# An antibody against a LuxR-type helix-turn-helix domain

A lone tryptophan, near the start of the chain, marks one edge of the binding site on this HTH luxR-type domain-containing protein from Nitrospinota. The binder is an antibody Fv. All structures and outcomes here are computed predictions, untested by experiment.

Target: MKWSEKLSPREIEVCGVLAVGNTDREISQILGISLYTVKTHLRNIYSKTEIKNRTSLAVEILKSKNTQKA

Starting binder: VH: QVQLQQSGPGLVKPSQTLSLTCGISGDSISNSKLSWNWLRQSPSRGLEWLGRTFYKSEFWNDYAVSMKSRITINPDTSRNQFSLQLNSVTPEDTAVYYCARTPAEPVPKLPGDFNVWGRGTLVTVSS VL: QSVLTQPPSASGTPGQRVTISCSGSSSDFGGFLINWYQQVPGKPPKLLIYYARFRRSGVSDRFSGSKSGTSASLAISGLQSEDEADYYCEAVDVFSYRPVFGGGTKLTVL

Structure prediction before any mutation:
């Protein structure tokens, strides 16, 4: 996935948990990291991917899914 | 209490279709917080996830890459159940088959019994 | 595809602490949520630990889990005879939500 090529392992985890609609605080709880650390990861993700916001990031992540209608 | 009740034949001939059904009590197959999975377990291959169905505005399927050409999972809302069909079976498909309810997506706190497994059904593929 | 590596067996005496490791075929576990299951022969797997560190409701606090960038571990303290079982790790890809399982570890209580 081109958007994820520069991301660290922790930044990748944040992206996956974010894409389903979790807030920063919920991401903090799921991954067991501080809210400050979550916000730092998000800032770095936006910078590295050049994606401007959470909604656009979620869209890019969803494009990489391979799910079919039943 | 949520329970998963498996049914289906335990003996299938090579090249035929393996068919199993998982009935759900205590929850709805349309519950969008959950996904409904088929897995199998054999001594030679261990635990394998085969695929799932889940409801998000409508039903979706997601299949293991290795199984994609042979597998179908069908949700049935009227009977509150879901089925597995695996085509063109060989003896390598002999395993204990499980259905399982798991979370559909990561959530910050899982309620107690989100993860529920059926008892398992041994399916032997033999002439 | 990716295979999770676990030691095929582990052992300990009652009261001891035992750890079971789980590692992926790649160099790190980034992008995976880690779960642990206990399986008694003849029964389905039972979830013990989810998200690497949280115990399922009703699971003894003798069970704990951890994850580093390269592996995950299940620890059992105060080992008891009823802990004798097979233990499986499961890695769930955060993007696809597809799981893969480790080969399992047979724990013997001596």
């Amino acid at each position: 996935m081109k958007w994820s090529e520069k991301l660290s392992p922790r930044e990748i985890e944040v992206c996956g948990v974010l894409a389903v609609g979790n807030t920063d605080r919920e991401i903090s709880q799921i991954l067991g990291i501080s809210l400050y650390t979550v916000k730092t990861h998000l800032r770095n993700i936006y910078s590295k991917t050049e994606i401007k916001n959470r909604t656009s990031l979620a869209v890019e992540i969803l494009k990489s899914k391979n799910t079919q209608k039943a | 209490q949520v329970q998963l009740q498996q049914s289906g034949p335990g003996l299938v001939k090579p090249s035929q279709t393996l068919s199993l059904t998982c009935g759900i009590s205590g929850d709805s197959i349309s519950n969008s917080k959950l996904s409904w999975n088929w897995l199998r377990q054999s001594p030679s291959r261990g635990l394998e996830w085969l695929g799932r169905t889940f409801y998000k505005s409508e039903f979706w399927n997601d299949y293991a890459v290795s199984m994609k050409s042979r597998i179908t999972i069908n949700p049935d809302t009227s009977r509150n159940q879901f089925s597995l069909q695996l085509n063109s079976v060989t003896p390598e498909d002999t395993a204990v088959y499980y259905c399982a309810r798991t979370p559909a997506e990561p959530v910050p706190k899982l309620p107690g019994d989100f993860n529920v497994w059926g008892r398992g059904t041994l399916v032997t593929v033999s002439s | 595809q990716s295979v999770l590596t676990q030691p095929p067996s582990a052992s300990g005496t009652p009261g001891q602490r035992v750890t079971i490791s789980c590692s992926g075929s790649s160099s790190d576990f980034g992008g995976f949520l880690i779960n642990w299951y206990q399986q008694v022969p003849g029964k389905p797997p039972k979830l013990l630990i989810y998200y690497a560190r949280f115990r399922r409701s009703g699971v003894s606090d003798r069970f704990s889990g951890s994850k580093s960038g390269t592996s995950a571990s299940l620890a059992i303290s105060g080992l008891q005879s009823e802990d004798e079982a097979d233990y499986y790790c499961e890695a769930v890809d955060v993007f696809s939500y597809r799981p893969v399982f480790g080969g399992g570890t047979k724990l013997t209580v001596l």

Binder residues are marked HC (heavy chain) or LC (light chain), and unmarked residues belong to the target. Numbering is sequential along each chain. Each design is compared with the working design, the best so far.

## The CDR3 loops

HC P106, in CDR3, rests against V20 and hydrogen-bonds through its backbone to N22. How does predicted affinity compare with HC P106T in place?

Result: It is roughly unchanged, so the starting binder stays. Threonine only grazes L62, and neighbouring contacts with V20, E26 and Q29 go. New contacts elsewhere, including HC P111 with V20, may compensate.

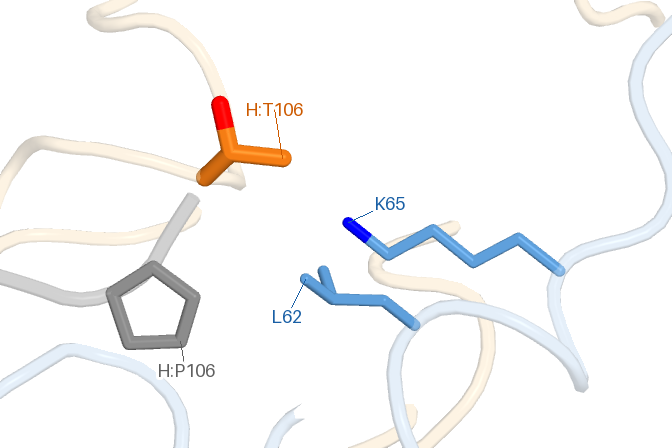
HC P106T near target L62 and K65, with the old binder overlaid on the new pose (old side chain gray, new orange, target residues blue). Only one of the repeated predictions is pictured each time, with dashes for its possible hydrogen bonds; the description keeps to bonds found in a majority of the models.

LC F95, in CDR3, lies against M1, W3, I12, C15, G16 and I61. Does the binder attach better after LC F95I?

Result: Yes, it is predicted to attach far better, and this becomes the working design. Isoleucine keeps W3 and I12 and gains a backbone hydrogen bond to K65, while LC R53 bonds to the I30 backbone. A compact, branched side chain probably fits this hydrophobic patch better than a ring.

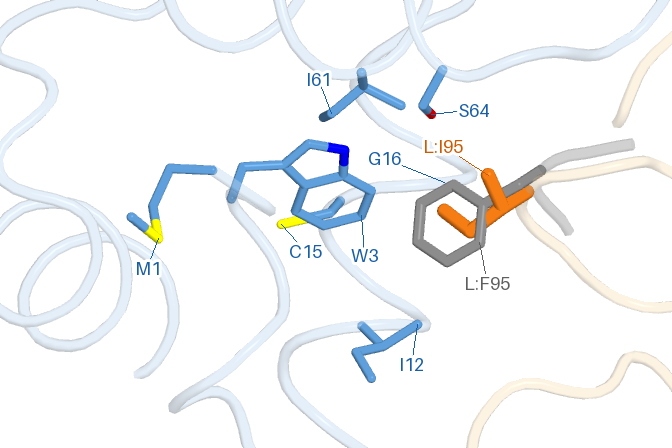
LC F95I among target M1, W3, I12, C15, G16, I61 and S64.

## The target's C-terminal tail

HC F59, in CDR2, makes a backbone-to-backbone hydrogen bond with A70. Does HC F59L improve affinity?

Result: Yes, predicted affinity improves, and the mutation is carried forward. Leucine makes the same bond, so the contacts do not explain the gain.

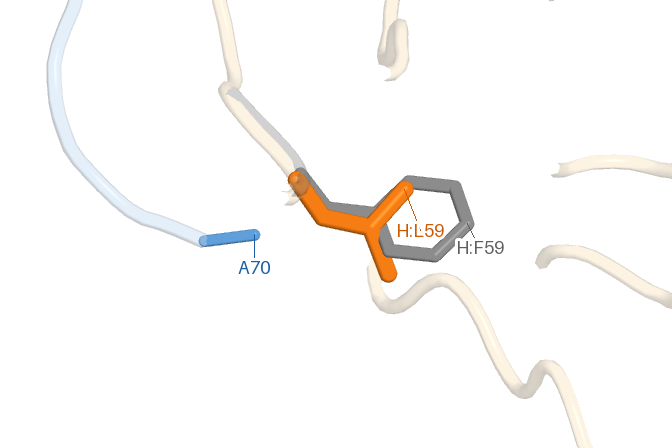
HC F59L beside target A70.

HC E58 forms a salt bridge with K69, and HC L59 bonds to A70. True or false: combining HC E58D and HC L59A loosens binding.

Result: True, modelled binding is weaker, and the pair is dropped. Both interactions survive. Shorter side chains may support the loop less well, but neither mutation can be singled out.

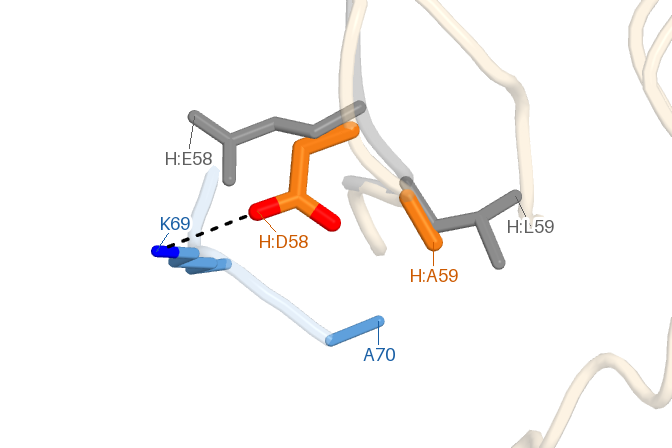
HC E58D and HC L59A beside target K69 and A70.

## Around the LC CDR1 loop

LC G30, in CDR1, brushes P9 and E13, while LC F54, in CDR2, brushes Q29. Imagine LC G30R and LC F54L together: how does affinity compare?

Result: Predicted affinity is higher, and both join the working design. Arginine lies against I12, while leucine has no stable target contact. LC F32 gains a backbone hydrogen bond to E13, and LC R53 reaches G32. Arginine's long stem may help seat the loop, though the credit belongs to the pair.

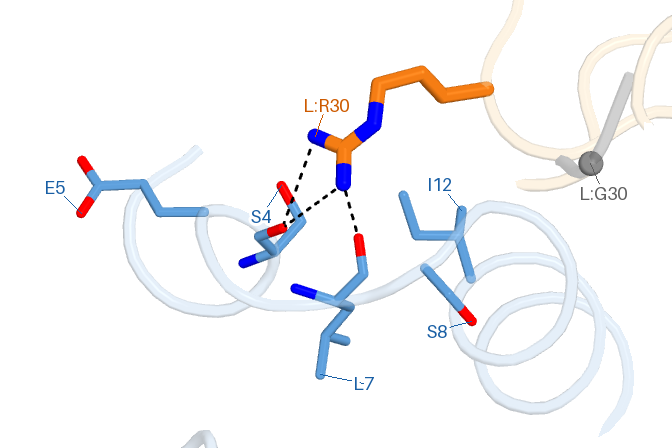
LC G30R near target S4, E5, L7, S8 and I12, with the old binder overlaid.

LC F29, in CDR1, has no lasting contact with the target. Does the binder attach better after LC F29M?

Result: No, it is predicted to attach far less well, and phenylalanine stays. Methionine makes no stable contact either. LC K67 loses its closeness to the like-charged R10, which hardly explains the drop. The ring may brace the loop from within.

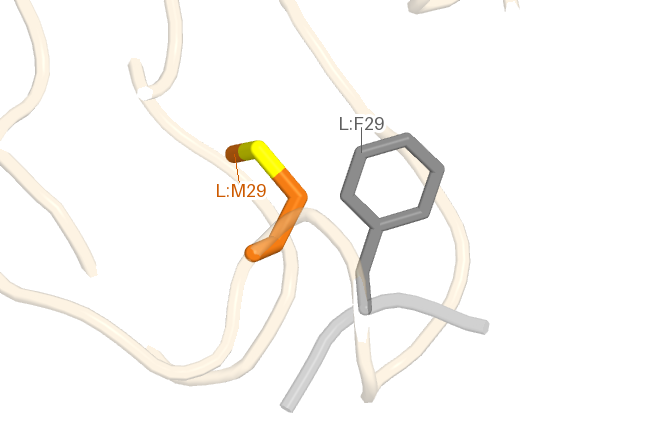
LC F29M with the old binder overlaid and no target residue close enough to draw.

HC L110, in CDR3, makes no consistent target contact, and LC L33, in CDR1, lightly touches I30 and L31. Does pairing HC L110I with LC L33F improve affinity?

Result: No, predicted affinity drops sharply, and neither is kept. The complex cannot be modelled with confidence, so its contacts offer no explanation.

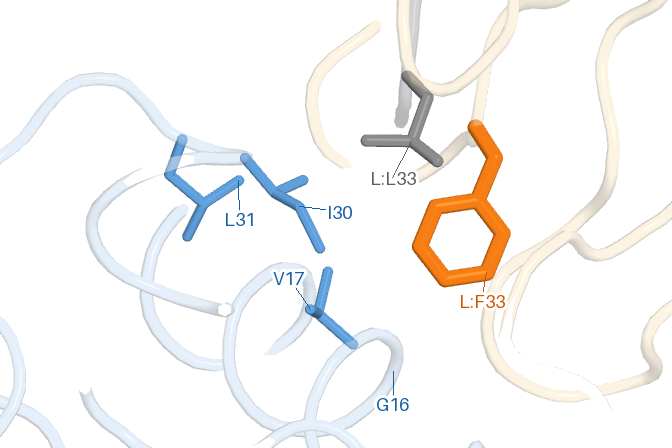
LC L33F with target G16, V17, I30 and L31.

True or false: LC L33F alone, replacing that same light touch on I30 and L31, loosens binding.

Result: True, computed binding is far weaker, so leucine stays. The ring presses against V17 and I30, but LC R53 loses G32 and LC V94 loses G16. Its bulk may wedge the surfaces apart, and could account for the previous drop without HC L110I.

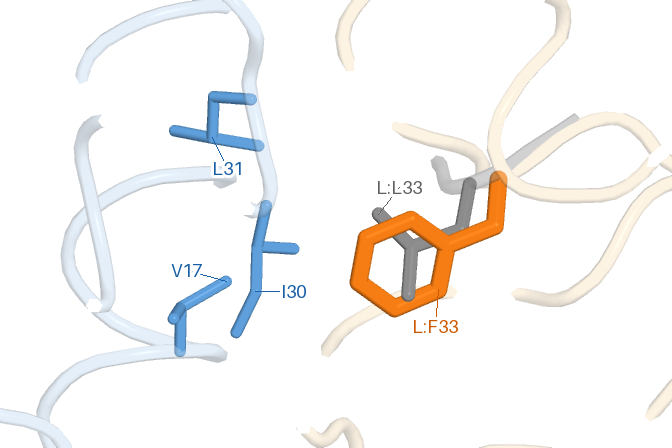
LC L33F with target V17, I30 and L31.

## The surface from I12 to N22

In the working design, HC P106 touches V17 as well as V20 and bonds to N22. How does affinity compare with HC P106V?

Result: Predicted affinity is far lower, and proline stays. Valine meets L62 instead, and HC P108 loses Q29. LC contacts with E13 and G32 also go. Hydrophobicity alone seems unable to hold the loop in place.

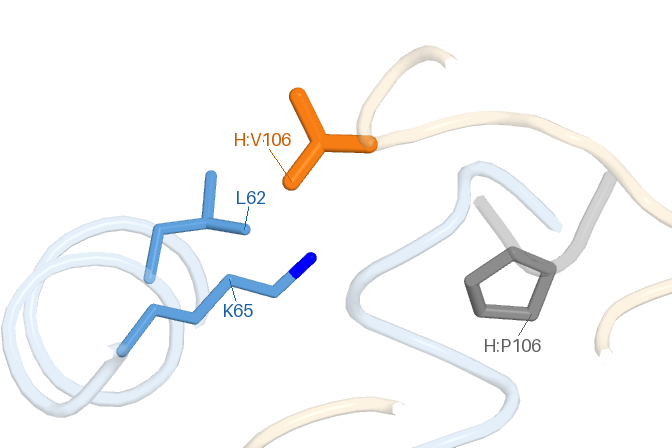
HC P106V near target L62 and K65, with the old binder overlaid.

LC V94, in CDR3, nestles against I12, E13 and G16. Does the binder attach better after LC V94F?

Result: No, it is expected to attach far less well, and valine stays. Phenylalanine reaches W3, I12, C15 and G16, but LC I95 loses I12 and LC F32 loses its bond to E13. The ring probably intrudes on its neighbour's space.

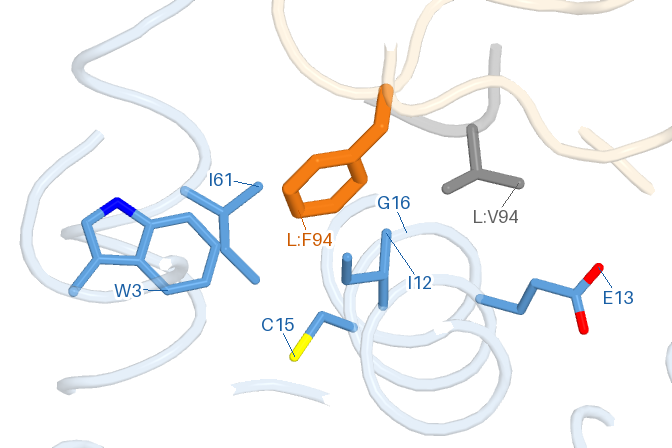
LC V94F among target W3, I12, E13, C15, G16 and I61.

HC P106T now returns in the current working design, replacing the proline that meets V17, V20 and N22. Does it improve affinity?

Result: No, predicted affinity falls steeply, and it is dropped. The pose shifts: threonine meets L62, HC P108 loses E26 and Q29, and LC R30 loses I12. LC Y97 gains G16, V20 and K65. This mutation was neutral in the starting binder, so the improved interface may depend more on the loop's exact shape.

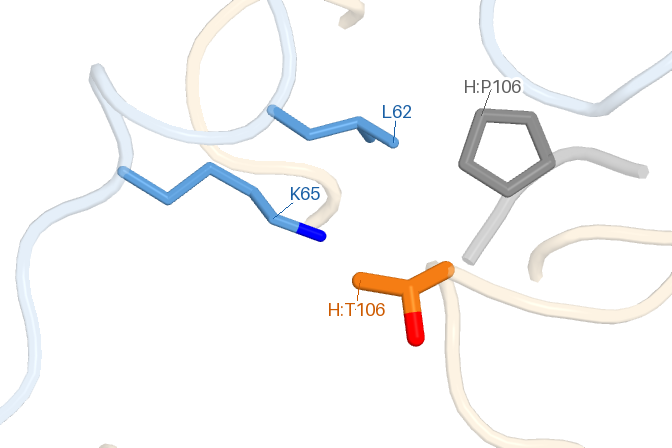
HC P106T in this later design near target L62 and K65, with the old binder overlaid.

LC R30, in CDR1, leans on I12. True or false: LC R30Q loosens binding.

Result: True, modelled binding is weaker, so arginine stays. Glutamine touches P9 instead, and the LC F32 bond to E13 and LC R53 contact with G32 disappear. Both arrived with arginine, suggesting that its length or charge helps position the light chain.

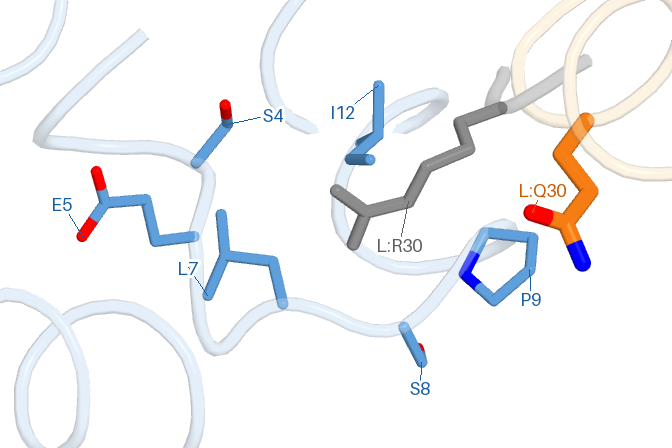
LC R30Q near target S4, E5, L7, S8, P9 and I12, with the old binder overlaid.

Imagine HC P106L replacing the proline at V17, V20 and N22. How does affinity compare?

Result: Predicted affinity is far lower, and the working design stands. The pose shifts and leucine meets L62. HC K109 gains a salt bridge with E26, but HC E105 loses V20 and HC P108 loses E26 and Q29. Leucine probably cannot reproduce proline's backbone constraint.

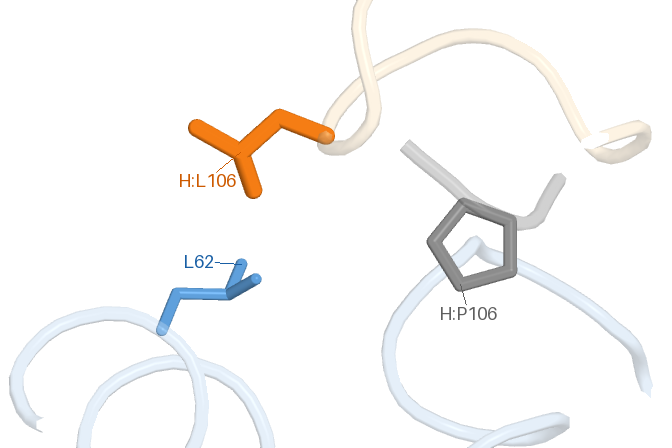
HC P106L near target L62, with the old binder overlaid.

HC V107, in CDR3, just grazes N22 and I30. Does the binder attach better after HC V107T?

Result: No, it is predicted to attach far less well, and valine stays. Threonine skims V20, while HC P106 loses V17 and N22 and HC P108 loses Q29. The two side chains are similar in shape, so the polar hydroxyl may be what unsettles the loop.

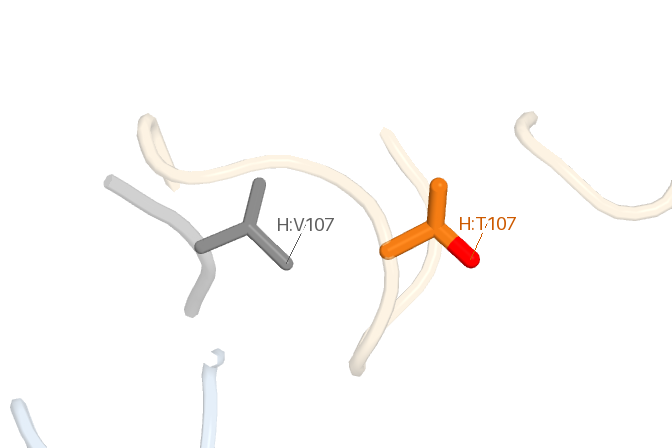
HC V107T, with no target residue close enough to draw.

Does HC P106G, removing the ring that rests on V17 and V20 beside the bond to N22, improve affinity?

Result: No, computed affinity drops greatly, and proline stays. The pose shifts, leaving glycine faintly touching A19 and L62. Salt bridges form from HC E105 to K65 and HC K109 to E26, but HC P108 again loses E26 and Q29. Flexibility seems a poor substitute for the ring.

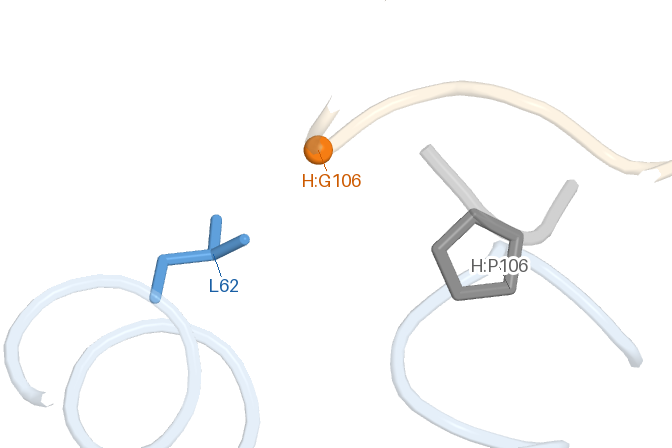
HC P106G near target L62, with the old binder overlaid.

## What this target wants

The best design carries HC F59L with LC G30R, LC F54L and LC F95I. It is predicted to bind far better than the starting binder, with a confidently modelled interface.

Final binder: VH: QVQLQQSGPGLVKPSQTLSLTCGISGDSISNSKLSWNWLRQSPSRGLEWLGRTFYKSELWNDYAVSMKSRITINPDTSRNQFSLQLNSVTPEDTAVYYCARTPAEPVPKLPGDFNVWGRGTLVTVSS VL: QSVLTQPPSASGTPGQRVTISCSGSSSDFRGFLINWYQQVPGKPPKLLIYYARLRRSGVSDRFSGSKSGTSASLAISGLQSEDEADYYCEAVDVISYRPVFGGGTKLTVL

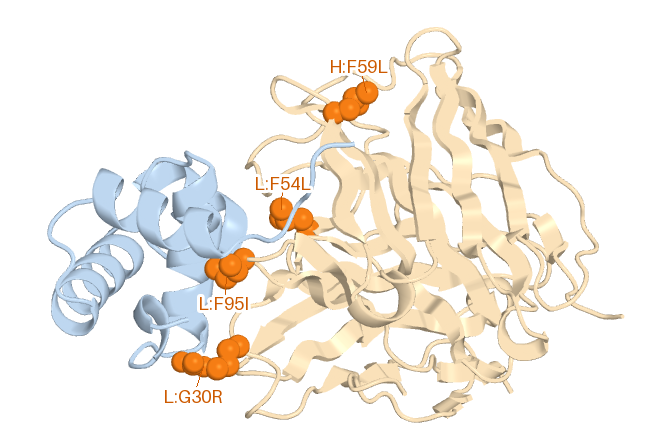
The whole final complex, with the target pale blue, the binder pale orange and side chains that differ from the start as orange spheres.

The predictions favor compact hydrophobic side chains around W3, I12 and G16: valine at LC 94 and isoleucine at LC 95. Nearby they prefer arginine at LC 30 against I12 and phenylalanine supporting the loop at LC 29. LC Y51 and LC R53 hold the region around I30.

Across V17, V20, N22 and E26 to I30, they favor the proline-valine-proline stretch at HC 106 to 108. The tail is held by backbone bonds from HC L59 and HC N61, packing from HC W60, and the HC E58 salt bridge to K69.

They argue against phenylalanine at LC 33, 94 or 95, shortening HC 58 and 59 together, threonine at HC 107, and replacing HC P106 in the improved interface. New contacts tend not to pay when they displace these anchors.